Mutating a nanobody against the proteasome lid subunit RPN8/RPN11

The target is the proteasome lid subunit RPN8/RPN11 from Actinomadura, or possibly one domain of it.

Target sequence: MLTIERAIVDKIIAHARADHPDEACGIVAGPEGSDRPARFIPMTNAERSPTYHSFDNDEWFRVANEMFDNDEEMIVHYHSHTSTEAYPSRTDLDYLRSSLADPRVHRVIVSTQAPDEVEFRSYLLVDGEPVEEEVQIVESYG

Starting nanobody, numbered sequentially along the chain: EVQLVESGGGLVQAGGSLRLSCVASGIYFRFVEAAWYRQPPGNERDWVATISFRWIDYADSVKGRFTVSRDNAKNTLYLQMNSLEPEDTATYYCWDGFRKIWGQGTLVTVSS

The two are predicted to dock like this:
Amino acid sequence: MLTIERAIVDKIIAHARADHPDEACGIVAGPEGSDRPARFIPMTNAERSPTYHSFDNDEWFRVANEMFDNDEEMIVHYHSHTSTEAYPSRTDLDYLRSSLADPRVHRVIVSTQAPDEVEFRSYLLVDGEPVEEEVQIVESYG
Amino acid sequence: EVQLVESGGGLVQAGGSLRLSCVASGIYFRFVEAAWYRQPPGNERDWVATISFRWIDYADSVKGRFTVSRDNAKNTLYLQMNSLEPEDTATYYCWDGFRKIWGQGTLVTVSS
């Protein structure tokens, strides 16, 4: 289950809408071991593409070092789909099944194909396979 | 410019141990996402172990025998290999996921 503040969900959706029809991508960092998305970090899609996304290498280096220095980790990785549902693409599945994907990271996909009704879904790796999980949106973590 | 240099390979008897090192050259380098791969003679490169922030995972064939670690004060990634078997014979490569670069490799030969 992904527990996430509404303010962060709203920022993810706003980024996906702003980048449409290109895929948006980014991270929500949080304290190590917390499983709590705390710091929204939108990233540049280096592909500038409606069907692919990747982090800009210089941005990723800076962000990763900041997270490491602040005792943070990636809690959420997100990206958007602009013409398909919020379900892992073939390319997404290839990465998620690759032994390089950290199974503790919540994989959020947002679909902007229906501009009035944005889909927001989350997946975790379970035994090496992505499985949709419940999303619990909260006003604050308390 | 960043380069990865593996060392610690060599000839070892079955049941023995080796510790491989991968040293990164360059300013402001840190192993955040990194992996070890190996290429047996005449075969494709196979994944061995991954370290990403605090997450670590291993290929089933090496679990319990191999340990990946890093020392960012020395810009070094390690692979401790114990209970080596002839099937572990390969060229071992480190990989940095951030810069998407490979080292040049270090040869490990396990004799029976």
């Amino acid at each position: 289950m992904l527990t996430i503040e509404r303010a962060i969900v709203d920022k993810i959706i706003a980024h996906a809408r702003a980048d449409h029809p290109d895929e948006a991508c980014g991270i929500v960092a949080g304290p190590e071991g917390s499983d709590r998305p705390a710091r929204f970090i939108p990233m540049t899609n280096a592909e500038r593409s409606p069907t692919y996304h990747s982090f800009d290498n210089d941005e990723w280096f800076r962000v990763a070092n900041e997270m490491f220095d602040n005792d943070e980790e990636m809690i959420v990785h997100y990206h958007s789909h602009t013409s398909t549902e919020a379900y892992p693409s073939r390319t997404d599945l290839d990465y998620l099944r690759s032994s390089l994907a950290d199974p503790r990271v919540h994989r959020v996909i947002v679909s902007t194909q229906a501009p009035d009704e944005v889909e927001f879904r989350s997946y975790l790796l379970v035994d090496g396979e992505p499985v949709e999980e419940e999303v619990q949106i909260v006003e604050s973590y308390g | 410019e960043v380069q990865l240099v593996e060392s610690g390979g060599g000839l070892v008897q079955a049941g023995g141990s080796l510790r491989l090192s991968c040293v990164a050259s360059g300013i402001y380098f840190r192993f955040v996402e990194a992996a070890w791969y190996r290429q047996p003679p005449g075969n494709e490169r196979d994944w061995v172990a991954t370290i990403s922030f605090r997450w670590i995972d291993y290929a089933d064939s090496v679990k319990g025998r191999f340990t990946v670690s890093r020392d960012n004060a020395k810009n070094t990634l390690y692979l401790q290999m114990n209970s080596l078997e002839p099937e572990d014979t390969a060229t071992y490569y480190c990989w940095d996921g951030f810069r998407k670069i490979w080292g040049q490799g270090t040869l490990v030969t396990v004799s029976s």

Every structure and binding outcome here is a computational prediction, and none comes from an assay.

The first mutant changes the nanobody's tryptophan 55 to glutamate, tryptophan 95 to tyrosine and phenylalanine 98 to tryptophan. Trp55, in CDR2, lies along the target's loop from Leu100 to Pro103. In CDR3, Trp95 touches that same Leu100, and Phe98 rests on the target's helical Trp60 and Phe61. With these mutations in place, predicted binding is far weaker than for the starting design, which remains our baseline. No reliable pose emerges. Trading a broad ring for an acid near the target's Asp102 could be costly, but the three effects can't be separated.

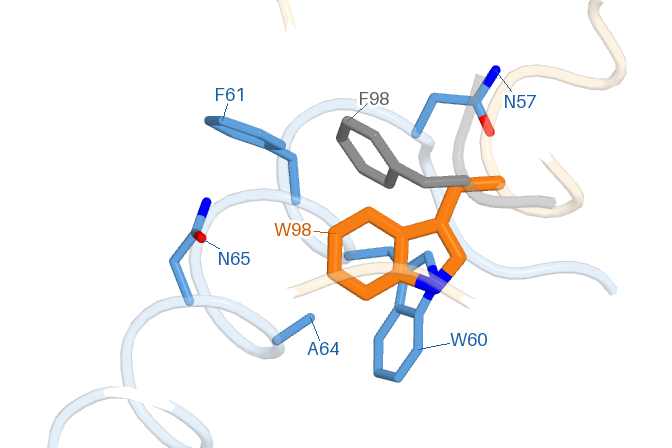
Phenylalanine 98 to tryptophan, overlaid on the earlier pose, with the old side chain in gray, the new one in orange and target residues, including Trp60 and Phe61, in blue. Dashes in these pictures mark polar contacts in a single prediction; the text counts only contacts that most of the models share.

Next is serine 52 to aspartate, in CDR2, where the serine only grazes the target's Asp102. Relative to the baseline, this sharply lowers predicted affinity. The complex has no convincing arrangement, so there are no new contacts to inspect. Repulsion between the two aspartates is a plausible cause.

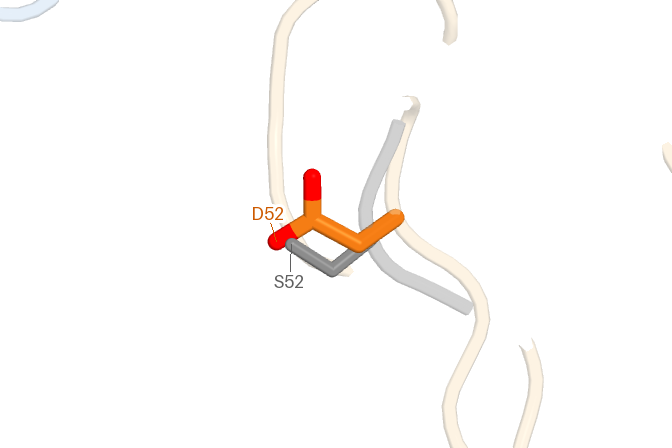
Serine 52 to aspartate, overlaid on the earlier pose, with no target residue near enough to be drawn.

In CDR1, glutamate 33 to phenylalanine replaces a residue that just brushes the target's Trp60. The likely effect is that binding gets stronger, and this mutant becomes the baseline. The new ring packs against the target's Leu100, while the nanobody's Arg70 picks up a contact with target Phe68. A nonpolar ring probably suits these greasy surroundings better than a carboxylate, which prefers to stay in water.

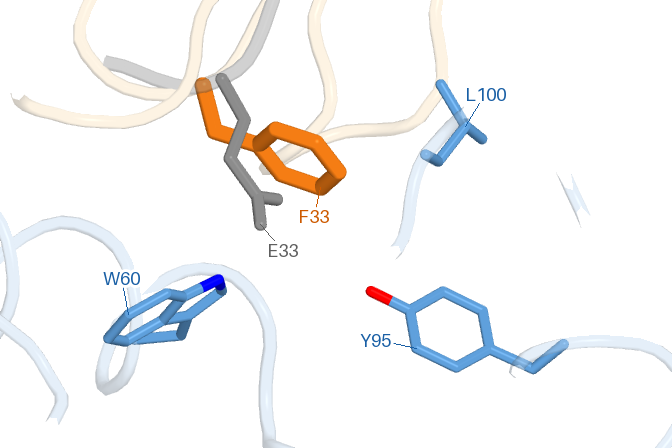
Glutamate 33 to phenylalanine, with the target's Trp60, Tyr95 and Leu100.

Now phenylalanine 98 to leucine is tried. In the current baseline, the phenylalanine sits against the target's Trp60, Phe61 and Ala64, and its backbone hydrogen bonds to target Asn57. The predicted effect on binding is positive, so the leucine is carried forward. It keeps all three packing partners, though not the hydrogen bond. The nanobody's Gly97 gains a backbone hydrogen bond to Trp60 and its Lys100 settles against Asn57, while its Phe53 leaves Trp60. The smaller side chain may let CDR3 fit the helix more comfortably.

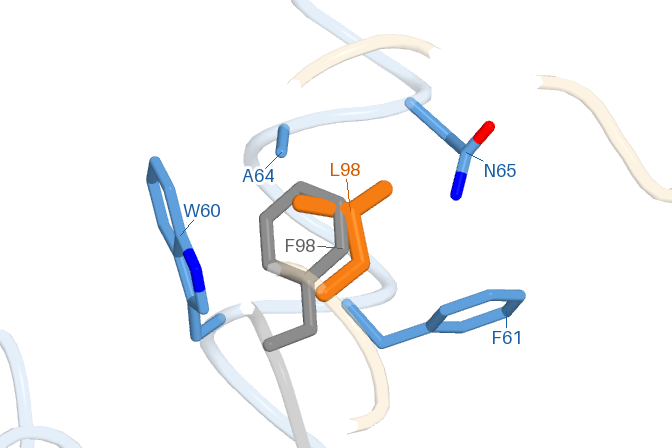
Phenylalanine 98 to leucine, with the target's Trp60, Phe61, Ala64 and Asn65.

Leucine 98 to isoleucine moves the branch point of the side chain covering the target's Trp60, Phe61 and Ala64. The computed verdict is that binding holds steady, and leucine stays. Isoleucine misses Ala64, and the contacts just gained by the nanobody's Gly97 and Lys100 disappear. In exchange, its Phe53 returns to Trp60 and its Arg99 forms a salt bridge with target Asp58. The gains and losses seem to cancel.

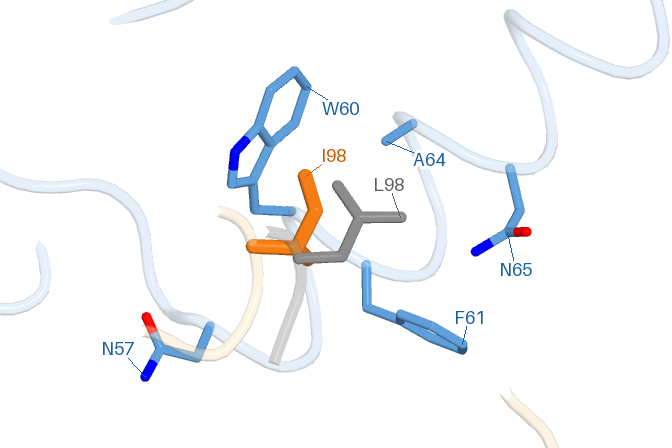
Leucine 98 to isoleucine, with the target's Asn57, Trp60, Phe61 and Ala64.

The next mutant combines arginine 30 to asparagine, phenylalanine 53 to tyrosine and tryptophan 55 to isoleucine. Arg30, in CDR1, hydrogen bonds to the target's Asn65, leans on Phe68 and forms a salt bridge with Asp69. Phe53, in CDR2, packs against target Ala64, Met67 and Phe68, and Trp55 covers the target loop around Pro103. The interface is likely far worse than the baseline's, and the mutant is dropped. It finds no dependable pose. Removing a charge, adding a hydroxyl at a nonpolar site and losing a large ring could each contribute.

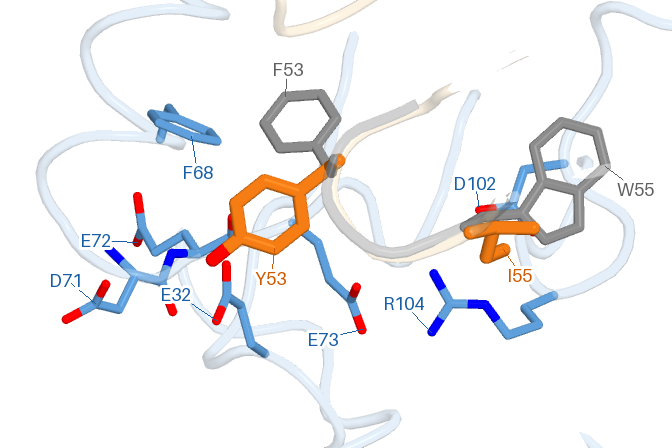
Phenylalanine 53 to tyrosine and tryptophan 55 to isoleucine, overlaid on the earlier pose near the target's Glu32, Phe68, Asp102 and Arg104.

Phenylalanine 53 to aspartate changes just the ring that rests on the target's Ala64, Met67 and Phe68. With aspartate there, binding is expected to be much weaker than for the baseline. No trustworthy complex is predicted. The aspartate probably can't replace the hydrophobic packing, and the target's nearby Glu72 and Glu73 may repel it as well.

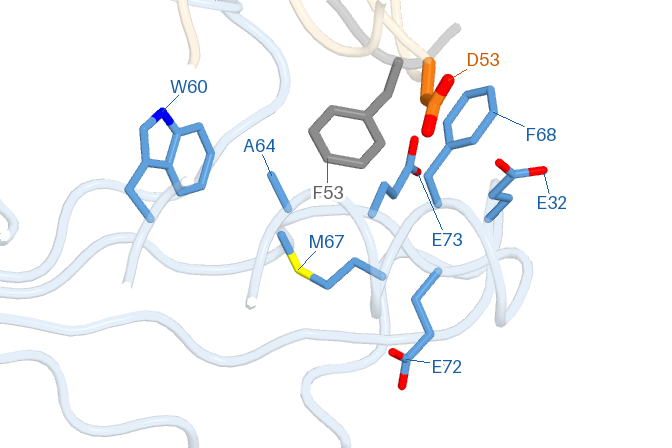
Phenylalanine 53 to aspartate, overlaid on the earlier pose near the target's Ala64, Met67, Phe68, Glu72 and Glu73.

Back in CDR3, arginine 99 to glutamine alters a residue that lies against the target's Phe61. This keeps predicted affinity at about the baseline level, and the mutation is set aside. Glutamine touches Phe61 too, although the nanobody loses the hydrogen bond from Gly97 and the packing of Lys100 on target Asn57. The positive charge appears dispensable, perhaps because either side chain can lay its carbon stem on the ring.

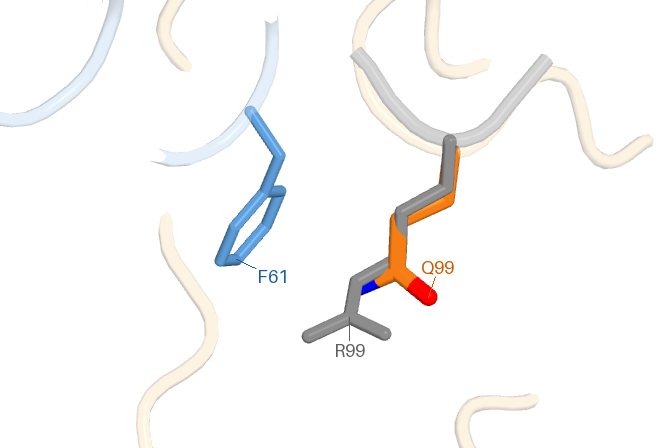
Arginine 99 to glutamine, with the target's Phe61.

One position along, lysine 100 to serine shortens a nanobody side chain that both touches and hydrogen bonds to the target's Asn57. Binding likely gets neither stronger nor weaker, so the baseline stands. Serine makes no lasting contact with the target, which suggests that the lysine's hydrogen bond is worth little. Water can often satisfy such polar groups just as well.

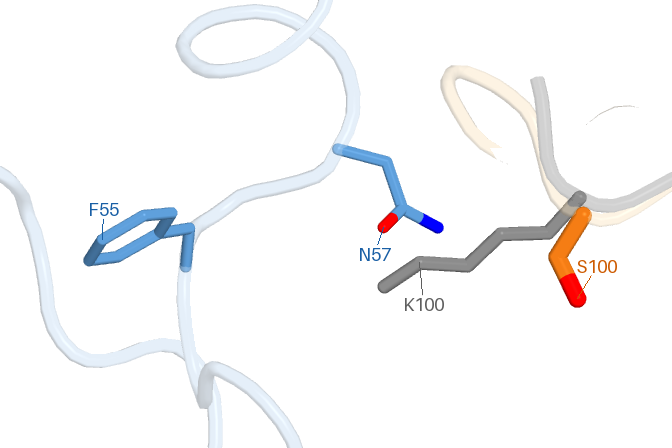
Lysine 100 to serine, with the target's Phe55 and Asn57.

Arginine 30 to isoleucine puts a nonpolar residue where the arginine engages the target's Asn65, Phe68 and Asp69. The modelled effect on binding is negative, and arginine is kept. Isoleucine still packs on Asn65 and Phe68, but it can form neither the side-chain hydrogen bond nor the salt bridge. Elsewhere, the nanobody's Phe53 gains a contact with target Trp60 and its Gly97 loses one. Packing alone seems insufficient at position 30.

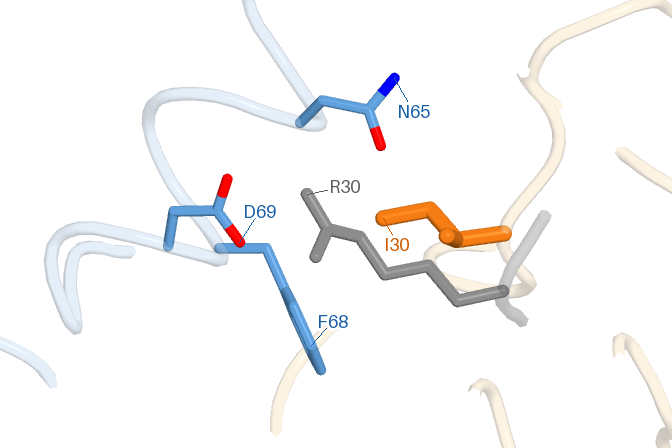
Arginine 30 to isoleucine, with the target's Asn65, Phe68 and Asp69.

Arginine 30 to serine offers those same three target residues a small polar group. The predicted verdict is that binding worsens, and the baseline is unchanged. Serine scarcely reaches Asn65, and a new contact between the nanobody's Phe53 and target Glu73 doesn't make up the difference. Taken with the isoleucine result, this suggests that arginine's combination of reach and positive charge is what counts.

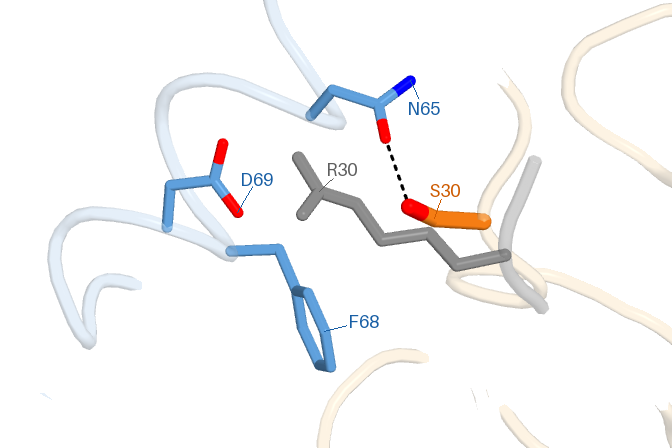
Arginine 30 to serine, with the target's Asn65, Phe68 and Asp69.

Another mutant brings together valine 32 to leucine, arginine 99 to glutamine and lysine 100 to valine. Val32, in CDR1, touches the target's Phe68, while Arg99 and Lys100 meet target Phe61 and Asn57, respectively. The interface is likely better than the baseline's, and all three mutations are carried forward. Leu32 spans the target's Ala64, Asn65 and Phe68, Gln99 stays on Phe61, and Val100 packs on Pro50 and Asn57. The nanobody's Phe29 also reaches Phe61, while its Arg70 contact and Gly97 hydrogen bond are lost. Since the glutamine was neutral alone, broader packing at positions 32 and 100 is a reasonable explanation, but neither can be credited individually.

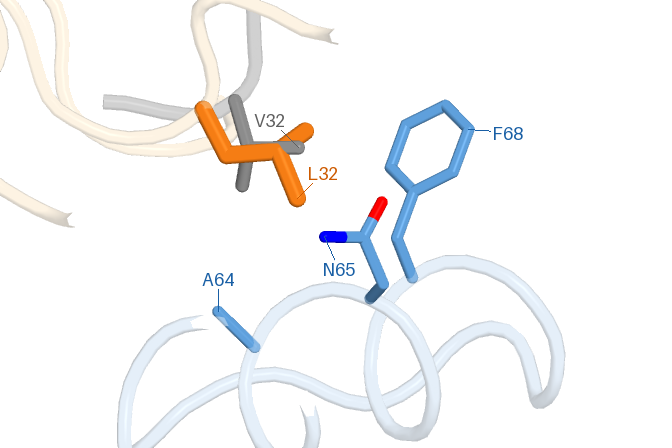
Valine 32 to leucine, with the target's Ala64, Asn65 and Phe68.

Leucine 98 to glutamate introduces a charge where the leucine covers the target's Trp60, Phe61 and Ala64. With glutamate in place, computed binding is far weaker than for the new baseline, so leucine remains. The glutamate holds on to Phe61 only, and the nanobody's neighboring Gln99 loses its own contact with that ring. Phenylalanine, leucine and isoleucine all work here to some degree, so the likely problem is a charge pressed against a hydrophobic patch.

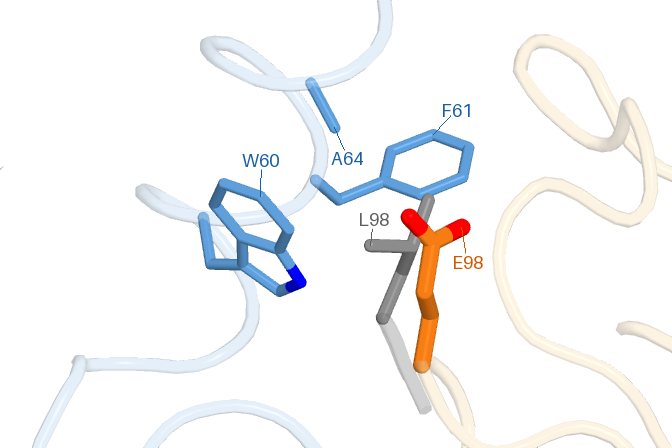
Leucine 98 to glutamate, with the target's Trp60, Phe61 and Ala64.

Leucine 32 to methionine comes next, along with threonine 50 to isoleucine and phenylalanine 53 to alanine. Leu32 and Phe53 share the target's helical surface around Ala64 and Phe68. Thr50, in CDR2, hydrogen bonds to the backbone of target Ser99 and touches target Leu100. Together, the mutations greatly lower predicted affinity and are discarded. No credible pose remains. Isoleucine lacks threonine's hydroxyl and alanine lacks the ring, so either loss could matter, and methionine's part is unknown.

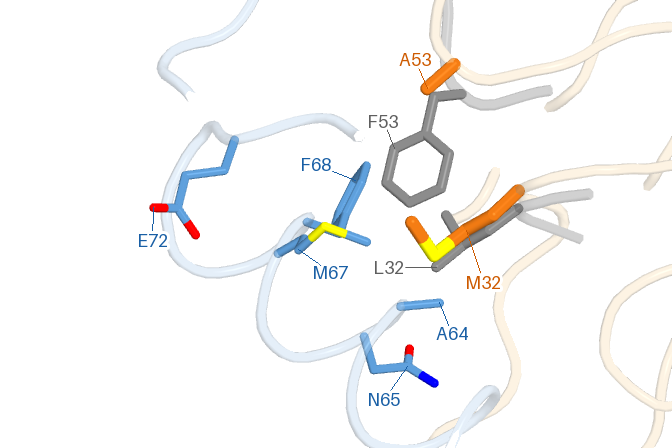
Leucine 32 to methionine and phenylalanine 53 to alanine, with the target's Ala64, Asn65, Met67 and Phe68.

Within CDR1, tyrosine 28 to aspartate is combined with leucine 32 to isoleucine and phenylalanine 33 to tyrosine. Tyr28 skims the target's Phe61 and Asn65, Leu32 covers target Ala64, Asn65 and Phe68, and Phe33 rests on target Leu100. The likely effect is that binding gets much weaker, and none of the three is kept. Asp28 only grazes Phe61, Ile32 misses Ala64, and the nanobody's Phe29 comes off Phe61. Yet Tyr33 hydrogen bonds to the backbone of Leu100, and the nanobody's Arg30 and Arg70 gain packing. These mixed changes don't explain so large a drop.

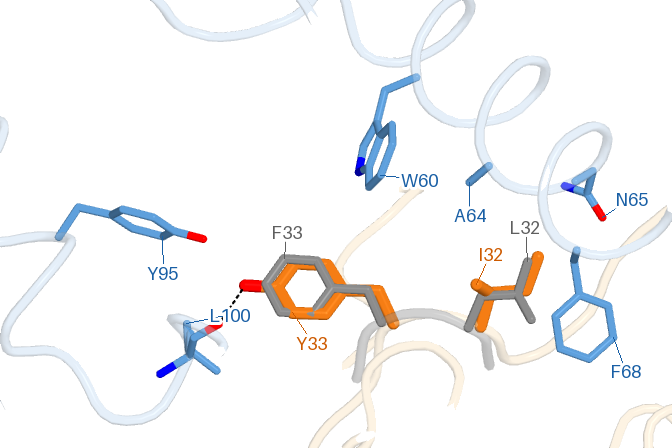
Leucine 32 to isoleucine and phenylalanine 33 to tyrosine, with the target's Ala64, Asn65, Phe68 and Leu100.

The following mutant changes arginine 54 to glutamine, tryptophan 55 to glutamine and glutamine 99 to glutamate. Arg54, in CDR2, forms a salt bridge with the target's Glu32, Trp55 spans the target loop from Leu100 to Pro103, and Gln99 touches target Phe61. The predicted effect on binding is strongly negative, so the baseline stays. There is no well-defined pose. Losing a salt bridge and a broad ring while adding an acid could all hurt. Each mutant lacking Trp55 fares badly, though each carries other changes too.

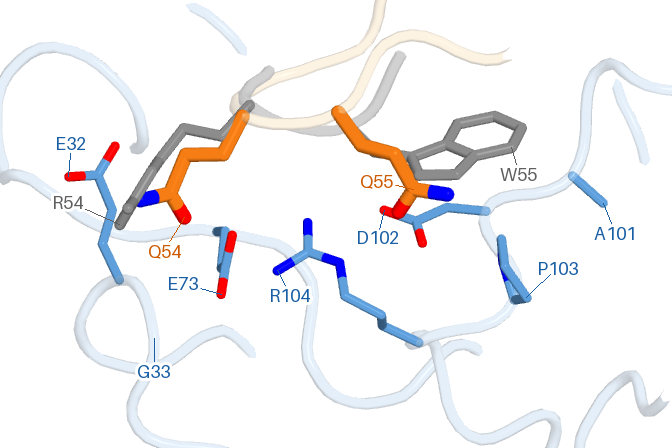
Arginine 54 and tryptophan 55, each to glutamine, overlaid on the earlier pose near the target's Glu32, Asp102, Pro103 and Arg104.

Leucine 32 to asparagine puts a polar side chain of similar size in the spot facing the target's Ala64, Asn65 and Phe68. The modelled verdict is that binding worsens greatly, and leucine is retained. The prediction settles on no clear complex. An amide probably pays to shed its water here and gets little back from the alanine and phenylalanine.

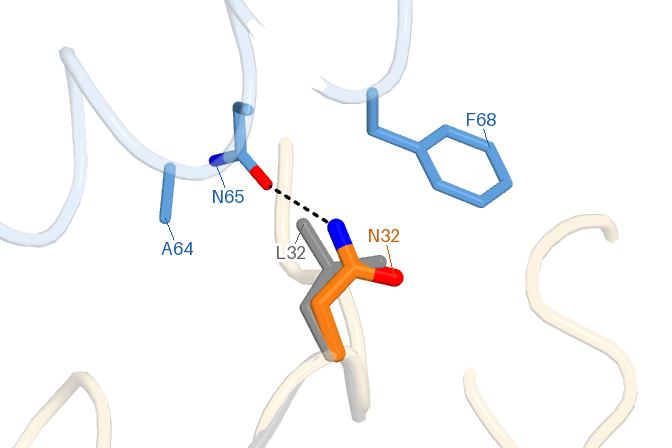
Leucine 32 to asparagine, with the target's Ala64, Asn65 and Phe68.

Phenylalanine 53 to glycine removes the side chain that packs on the target's Ala64, Met67 and Phe68. The interface is likely far worse than the baseline's, and phenylalanine stays. Glycine makes no stable contact, and the nanobody's Phe29 loses target Phe61. Because this mutation adds no charge and still does as badly as aspartate, the ring's packing itself appears important, although a more flexible loop may contribute.

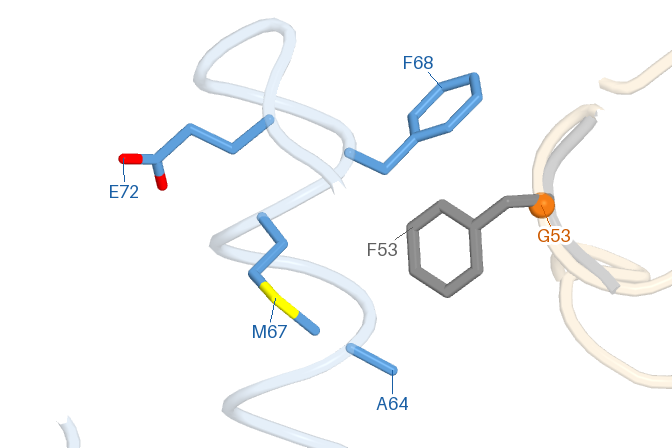
Phenylalanine 53 to glycine, with the target's Ala64, Met67, Phe68 and Glu72.

The best design overall therefore carries valine 32 to leucine, glutamate 33 to phenylalanine, phenylalanine 98 to leucine, arginine 99 to glutamine and lysine 100 to valine. It is predicted to bind far better than the starting nanobody, with a confidently modelled interface.

Final sequence: EVQLVESGGGLVQAGGSLRLSCVASGIYFRFLFAAWYRQPPGNERDWVATISFRWIDYADSVKGRFTVSRDNAKNTLYLQMNSLEPEDTATYYCWDGLQVIWGQGTLVTVSS

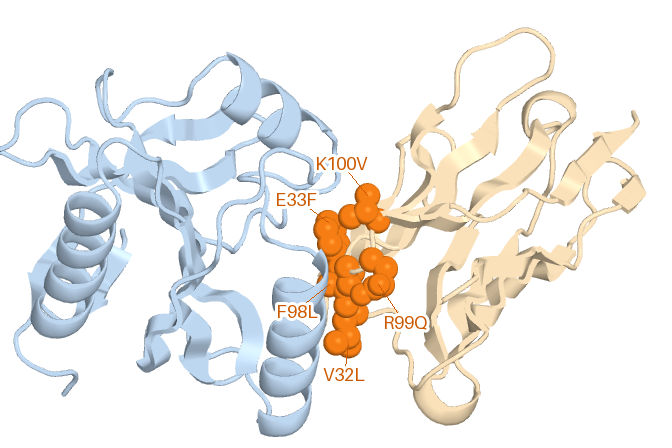
The whole final complex, with the target in pale blue, the nanobody in pale orange and the side chains that differ from the start as orange spheres.

The predictions favor a binder that covers the target's helix from Trp60 to Phe68 with hydrophobic side chains: leucine at nanobody position 32, phenylalanine at 53, and leucine or isoleucine at 98. At the target's Leu100 loop, they favor phenylalanine at 33. The nanobody's Trp47, Thr50, Trp55 and Trp95 also line that loop, though none is tested alone.

Positive charge is favored where it meets a target acid, most clearly the nanobody's Arg30 against Asp69 and possibly its Arg54 against Glu32. Nanobody positions 99 and 100 are more forgiving and need no charge. The predictions argue against acids at 52, 53 and 98, asparagine at 32, shortening Arg30 and removing the ring at 53.